Design review of a minibinder against an NmrA-like domain

An aspartate just ahead of a short hydrophobic strand was the most distinctive residue of this site, offering a charge beside a largely nonpolar surface. The target was an NmrA-like domain-containing protein from Mesangiospermae, possibly one domain of it, and the binder had 94 residues.

Target sequence: MASSKSKILFIGGTGYIGKYIVEASVLAGHPTFVLVRESTLVSDSRAQVIGTFKSLGVDFIIGDLYDHKSLVEAIKKVDVVIPIS

Starting binder: MKKFIARLRIEFLDEDGDLIEIEVEAEVYEDEDDEDLELYRYVFKANIKHKGKEIKIEFTFFVNKNFSEESLSDLDLLELIGGFLYRANFKIIN

Folding the sequences together gives this model.
């Protein structure tokens, strides 16, 4: 069955460049996840991009690149991981 | 380890304002793995020669080892790469 597309996790997706690529993933039909720190979810400077992602159906996974355990758990939920720098 | 050549048809607007359609060859290859995170690290490389200029495109992505037992020529991976190329002002066509 070719109906399910690869699940994609973006790391760094709330910055300017990442926003564009995350939106493209959703438009291509991929189940799309963004790794965020909890502080980012409540950040005023990121509020607009967070709202946009929510309206597009992006799922957020709480985690931190420097918290190995949180990273491992996030990666297990997806097929492809894209780091955006 | 795994390596393949992707042939992509792309569209972009060049410096002179011309809409260009060109076929490019891209290498997609695994250059290492991360046993701790259970990921294969992949690199996409493409080189476009246009009007005597060379445009190099390179990005890195990771594939879950469970998924990587399937072919990387999978259409889903090409669509994913297309999204990344779109951000770099290259639009995949067909």

All structures and outcomes here were computed by prediction, and none was measured.

In the starting model, binder F62 and N64 paired backbone to backbone with target V81 and the aspartate, D79. Binder L37 and L39 lay against the target helix bearing I75, while binder F84, Y86 and R87 met the helix around target I21. Each variant was built on the running best and compared with it.

Provided L39K/F61Y/R87E was present, the binder's predicted hold on the target loosened. Binder L39 had rested on target I75, F61 had grazed the target strand, and R87 had covered target I17, Y20 and I21. The variant could not be placed reliably, perhaps because the altered charges suited these nonpolar surfaces poorly.

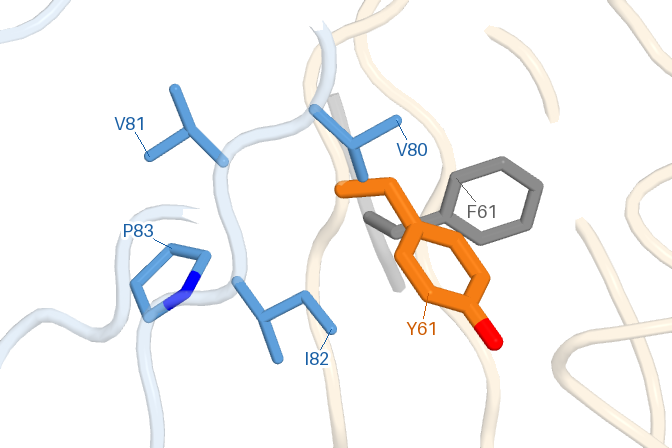
Binder F61Y beside target V80, V81, I82 and P83, with the old side chain gray, the new one orange and target residues blue. Each close-up shows one of several predicted models, with close polar atoms joined by dashes; a bond that most other predictions lack is treated as absent in the text.

Put simply, D36M/F62M was predicted to make the binder stick less tightly. Binder loop residue D36 had only brushed target H68 and V72, whereas strand residue F62 had packed against target V81 and P83. No dependable pose emerged. Flexible methionine may have replaced the flat ring poorly, though neither edit was tested alone.

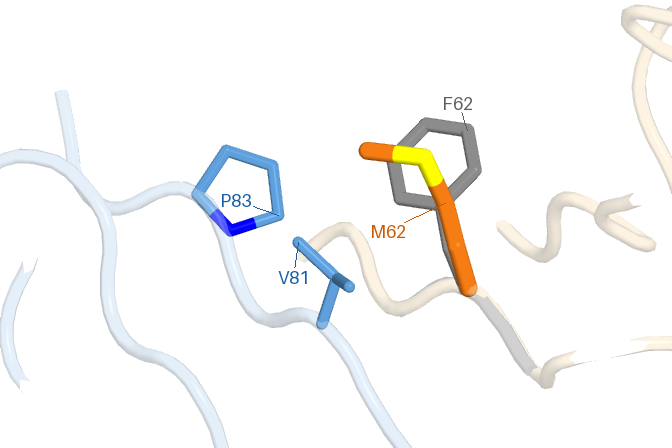
Binder F62M beside target V81 and P83.

Under L39S/F62Y/L80P, the modelled interface became weaker. Binder L39 had contacted target I75, F62 target V81 and P83, and L80 target I8 and I82. The new placement was uncertain. Serine offers less nonpolar surface, tyrosine adds a hydroxyl and proline disrupts strand bonding, so any could have contributed.

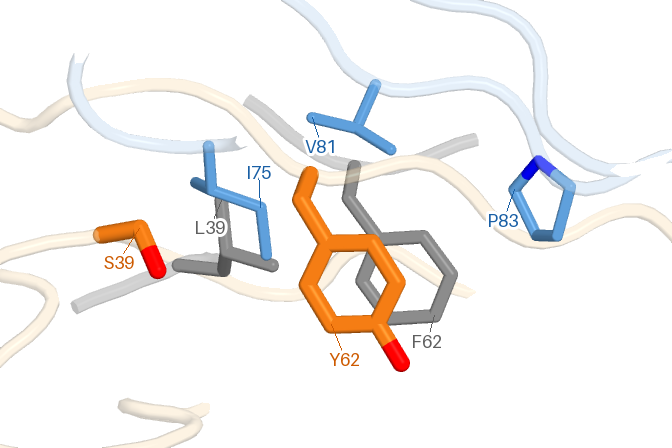
Binder F62Y and L39S beside target I75, V81 and P83.

Carrying L37N, the predicted complex appeared less stable than the running best, still the starting design. Binder L37 had reached from a loop to target H68, L71 and I75. With asparagine there, the binder found no trustworthy position, suggesting that a polar amide was a poor match for this hydrophobic patch.

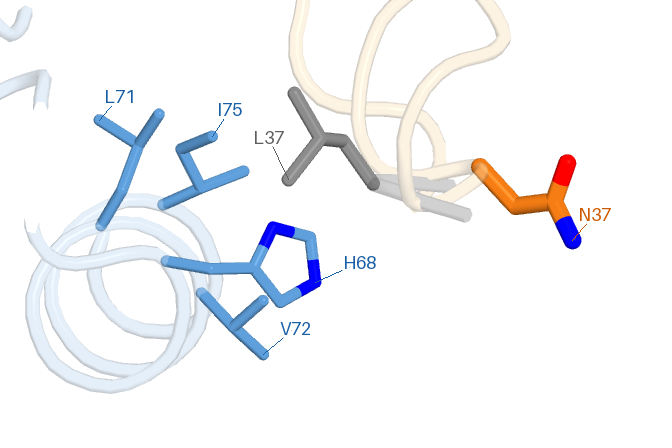
Binder L37N, laid onto the earlier pose, beside target H68, L71, V72 and I75.

With F67R/I92L present, the computed hold tightened, and this variant became the running best. Binder F67 had leaned on target D79 from a loop, and R67 kept that contact while adding a salt bridge. Binder strand position 92 made no steady contact either way. The charge pairing plausibly outweighed packing lost at target Y20, V81 and I82, although the edits were not separated.

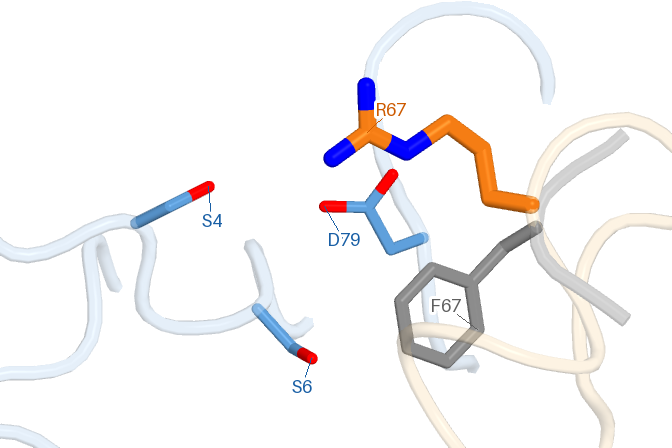
Binder F67R beside target S4, S6 and D79.

In plain terms, E35S/L80R/L85W was predicted to make the binder stick far more tightly, and all three edits were carried forward. Binder loop position 35 stayed out of contact, and strand position 80 lost a faint touch on target A24 and A28. Binder W85, also on a strand, reached target I17, which leucine had not. The pose shifted, bringing binder S68 into hydrogen bonds with target K7 and D79, and binder E69 against target S6, while the salt bridges from binder R67 and D76 disappeared. The broad indole and new loop contacts may both have helped.

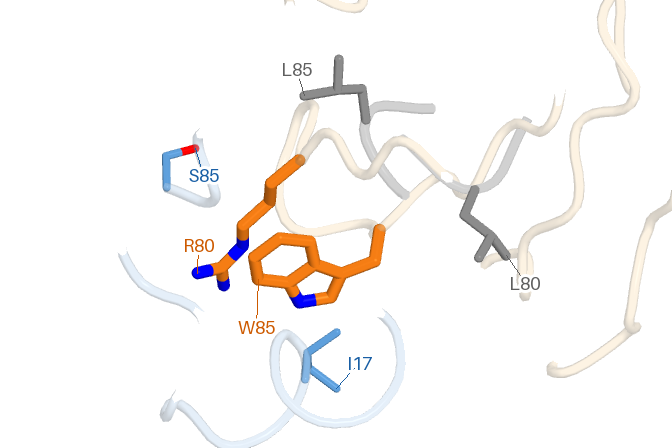
Binder L80R and L85W beside target I17 and S85, with the old binder laid onto the new pose.

Under L39R/E69P/L78D, the predicted interface became far weaker. Binder L39 had covered target I75, strand residue L78 had covered target I17 and I21, and E69 had lain along target S4 to S6 with a backbone hydrogen bond to D79. No reliable pose remained. Charges against isoleucines and a proline constraining the loop were all plausible costs.

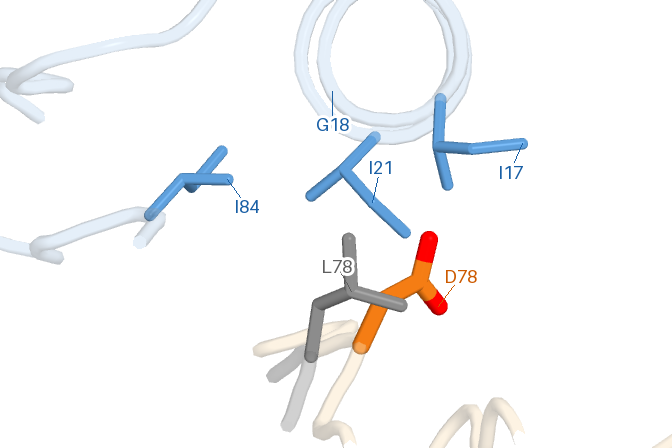
Binder L78D, laid onto the earlier pose, beside target I17, G18, I21 and I84.

Carrying L37I/F61N/R87Q, the modelled complex appeared far less stable than the running best. Binder L37 had nestled among target H68, L71, V72 and I75, with F61 on target V80 and R87 on target I21. The variant's position was unresolved, so altered branching, loss of a ring and a shorter side chain all remained possible causes.

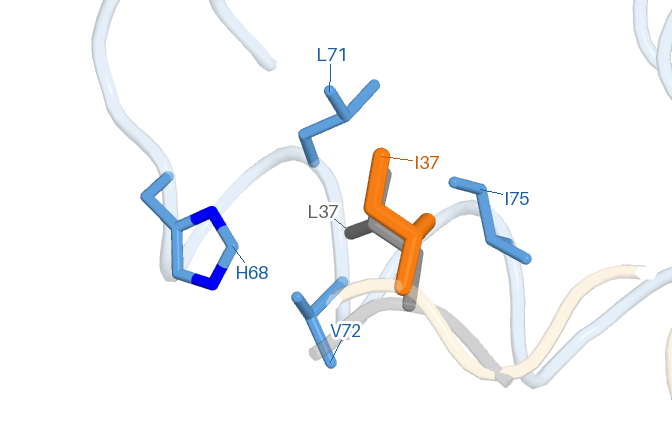
Binder L37I beside target H68, L71, V72 and I75.

Once L39Y was present, the predicted hold loosened greatly. The tyrosine kept leucine's contact with target I75, reached target V81 and hydrogen bonded to the backbone of target I75 and V78. However, the pose shifted, binder N64 lost its bonds to those same residues, and binder L37 left target H68. The larger side chain seemed to displace a better partner for that backbone.

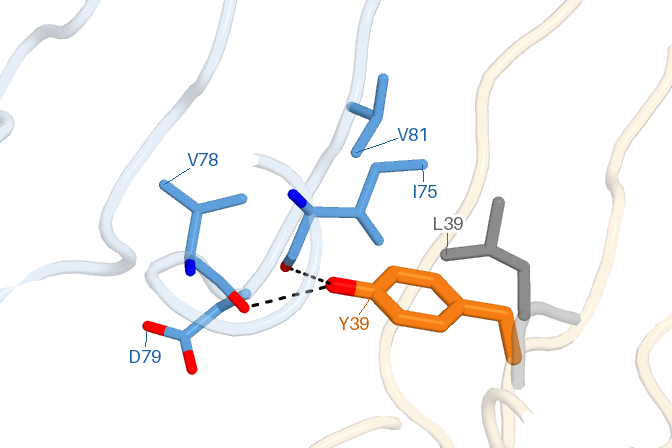
Binder L39Y beside target I75, V78, D79 and V81.

Put simply, L37A/F61M/L78G was expected to make the binder stick far less tightly. Binder A37 retained only target I75 from leucine's patch, M61 still met target V80, and G78 lost target I17 and I21. The binder moved, forming contacts at target K5, S6 and D79 but losing hydrogen bonds from its own N64 and S68. Trimming both leucines probably removed too much hydrophobic packing.

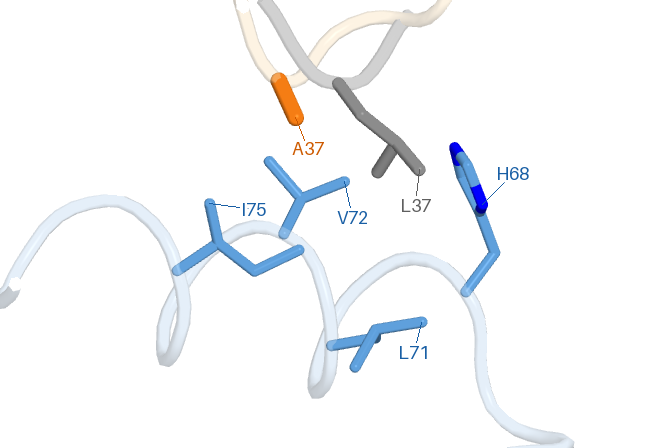
Binder L37A beside target H68, L71, V72 and I75.

Under F59L, the computed interface became much weaker. Neither residue at this binder strand position touched the target steadily, yet the pose changed, parting binder S68 from target K7 and D79, and binder E69 from target S6. The phenylalanine may have supported the binder's own fold.

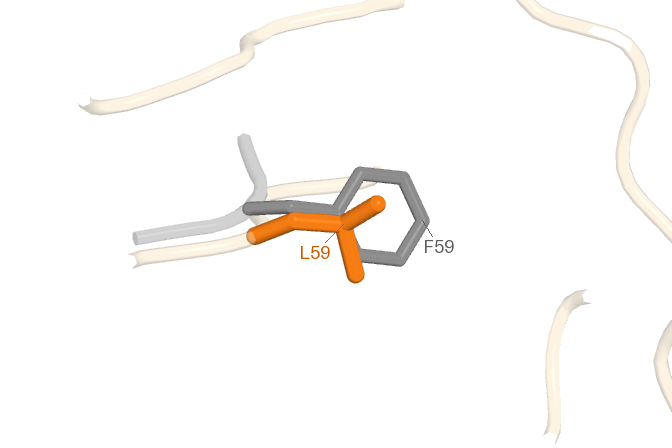
Binder F59L, with no target residue close enough to draw.

Carrying F59L/L77H, the predicted complex appeared far less stable than the running best. Binder strand position 77 met target I82 as either leucine or histidine. The same S68 and E69 contacts vanished from the binder loop, despite gains at target D79, V81 and I82. Since F59L alone had caused a large drop, histidine's share was unclear.

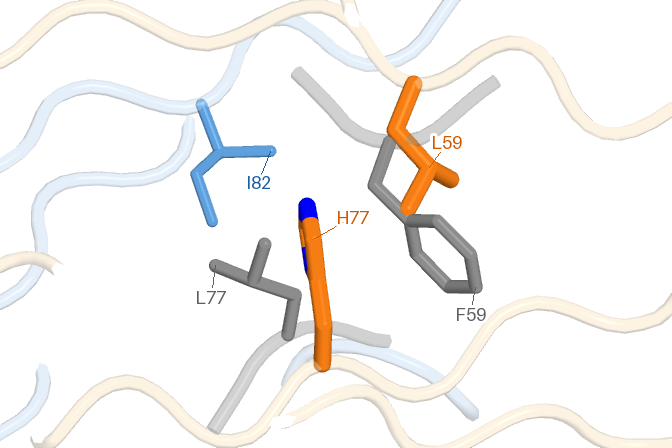
Binder L77H and F59L with target I82, the old binder laid onto the new pose.

Provided I81V was present, the modelled hold tightened, and this variant became the running best. Neither isoleucine nor the smaller valine at this binder strand position made steady contact with the target, so the contacts did not explain the gain.

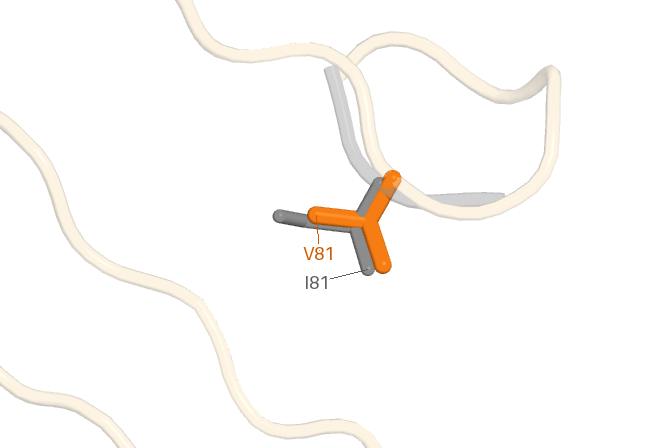
Binder I81V, with no target residue close enough to draw.

In short, I10R/L77H was predicted to make the binder stick much less tightly. Binder strand position 10 remained off the interface, while position 77 exchanged packing against target I82 for a glancing touch on V80. In the altered pose, binder W85 gained target I21, but contacts with target V80, K7 and S4 were lost. Either polar replacement could have disturbed hydrophobic packing, within the binder or against the target.

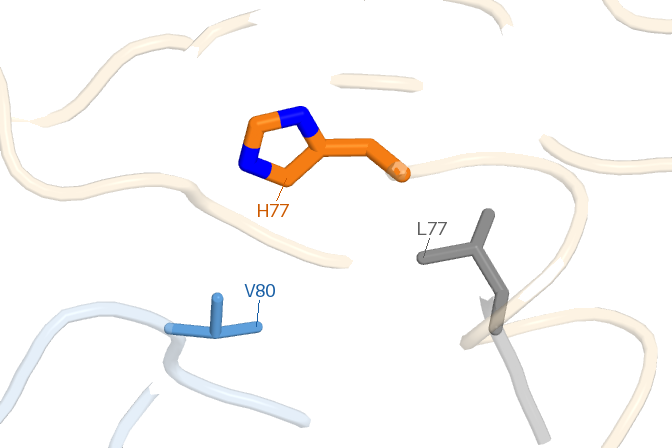
Binder L77H beside target V80, with the old binder laid onto the new pose.

Under L37F/S68E, the modelled interface became weaker. Binder F37 met the same target residues as leucine, but E68 lost serine's hydrogen bonds to target K7 and D79. The binder shifted, gaining contacts at target K5 and H30 as its E69 left target S4 and S6. This pointed to glutamate fitting the loop poorly, without clearing phenylalanine.

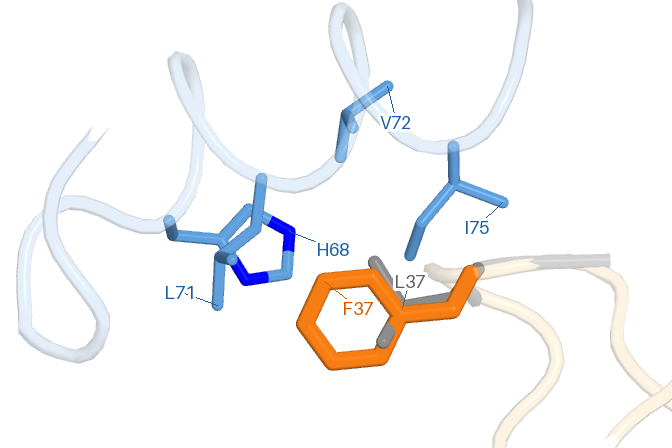
Binder L37F beside target H68, L71, V72 and I75.

Carrying D74T/L77H, the computed complex appeared far less stable than the running best. Binder strand residue D74 had formed a salt bridge with target K5 and a backbone hydrogen bond with target H30. Uncharged threonine made neither, binder H77 lost target I82, and binder S68 let go as the pose moved. Lost charge pairing and lost packing probably both mattered.

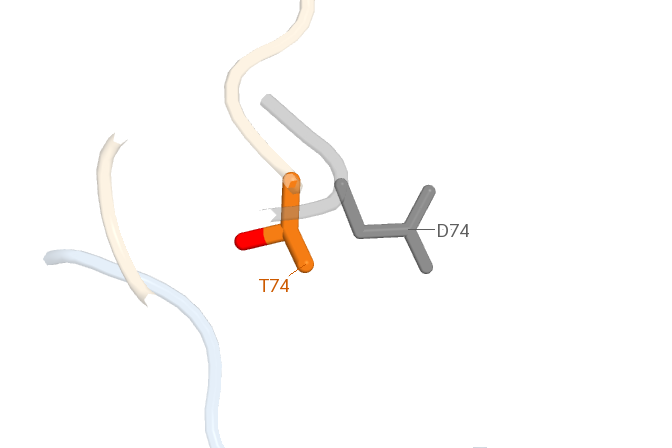
Binder D74T, with the old binder laid onto the new pose and no target residue close enough to draw.

With D33E/E79K/R87E present, the predicted hold loosened sharply. Binder positions 33, in a loop, and 79, in a strand, had no steady target contact before or after. Binder E87 lost arginine's packing against target I21, and the shifted pose shed contacts from binder F61 and S68. Arginine's long aliphatic stem may have suited that surface better, though either charge reversal could have acted indirectly.

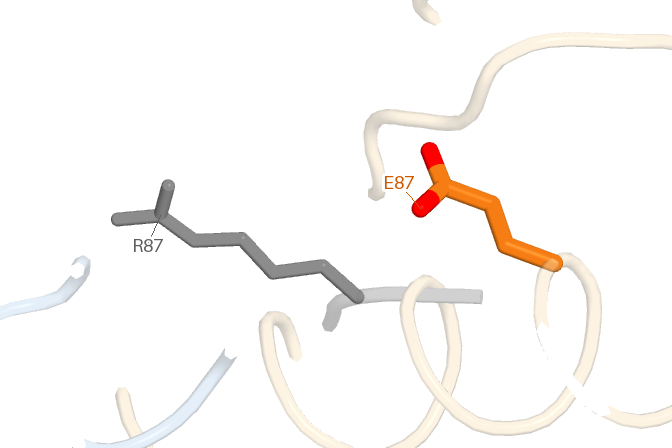
Binder R87E, with the old binder laid onto the new pose and no target residue close enough to draw.

Put simply, R67F/W85L, which restored two starting residues, was predicted to make the binder stick far less tightly. Binder F67 kept target D79 and added S6, while binder L85 met target I21 instead of I17. The pose moved, again costing contacts from binder F61 and S68. This supported keeping R67 and W85 without showing which mattered more.

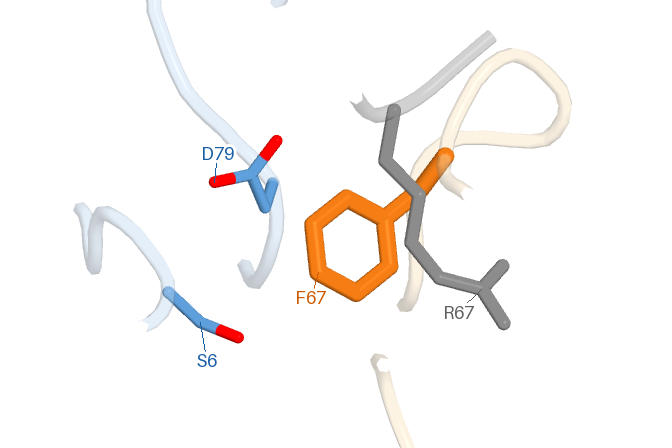
Binder R67F beside target S6 and D79.

The best design overall carried E35S/F67R/L80R/I81V/L85W/I92L. Its interface was modelled with confidence, and its predicted binding was far better than the start's.

Final binder: MKKFIARLRIEFLDEDGDLIEIEVEAEVYEDEDDSDLELYRYVFKANIKHKGKEIKIEFTFFVNKNRSEESLSDLDLLERVGGFWYRANFKLIN

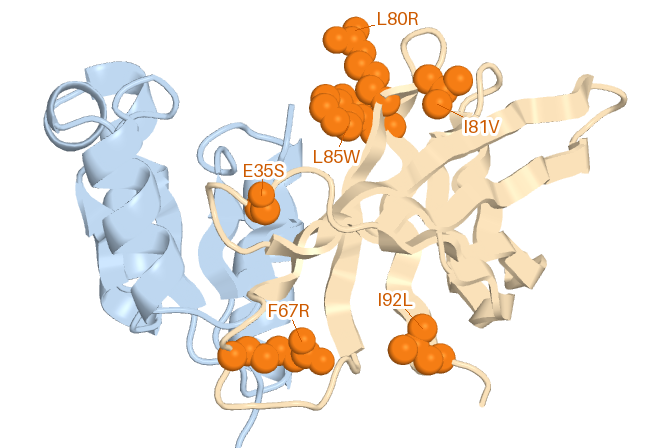
The whole final complex, with the target pale blue, the binder pale orange and side chains that differ from the start as orange spheres.

The predictions favored backbone pairing of binder F62 and N64 with target V81 and D79, flanked by hydrophobic packing. Binder leucines 37 and 39 covered the helix around target I75, binder F61, L75 and L77 met target V80 and I82, and binder L78, W85 and R87 covered target I17 and I21. At the polar edge, the preferred design placed binder R67 on target D79, a small hydrogen-bonding S68 at target K7, E69 along target S4 to S6, and an acidic D74 at target K5. A salt bridge to target D79 was not enough by itself, since it returned in several poorer variants.

Single edits argued for valine at binder position 81, and against a polar amide at 37, a bulky tyrosine at 39 or shrinking F59. Combined edits argued, less specifically, against putting charges or very small residues on the hydrophobic patches, prolines at the interface, histidine at 77 or glutamate at 87. The predictions favored keeping the hydrogen bonds of binder N64 and S68, whose loss repeatedly accompanied weaker computed binding even when new contacts formed elsewhere.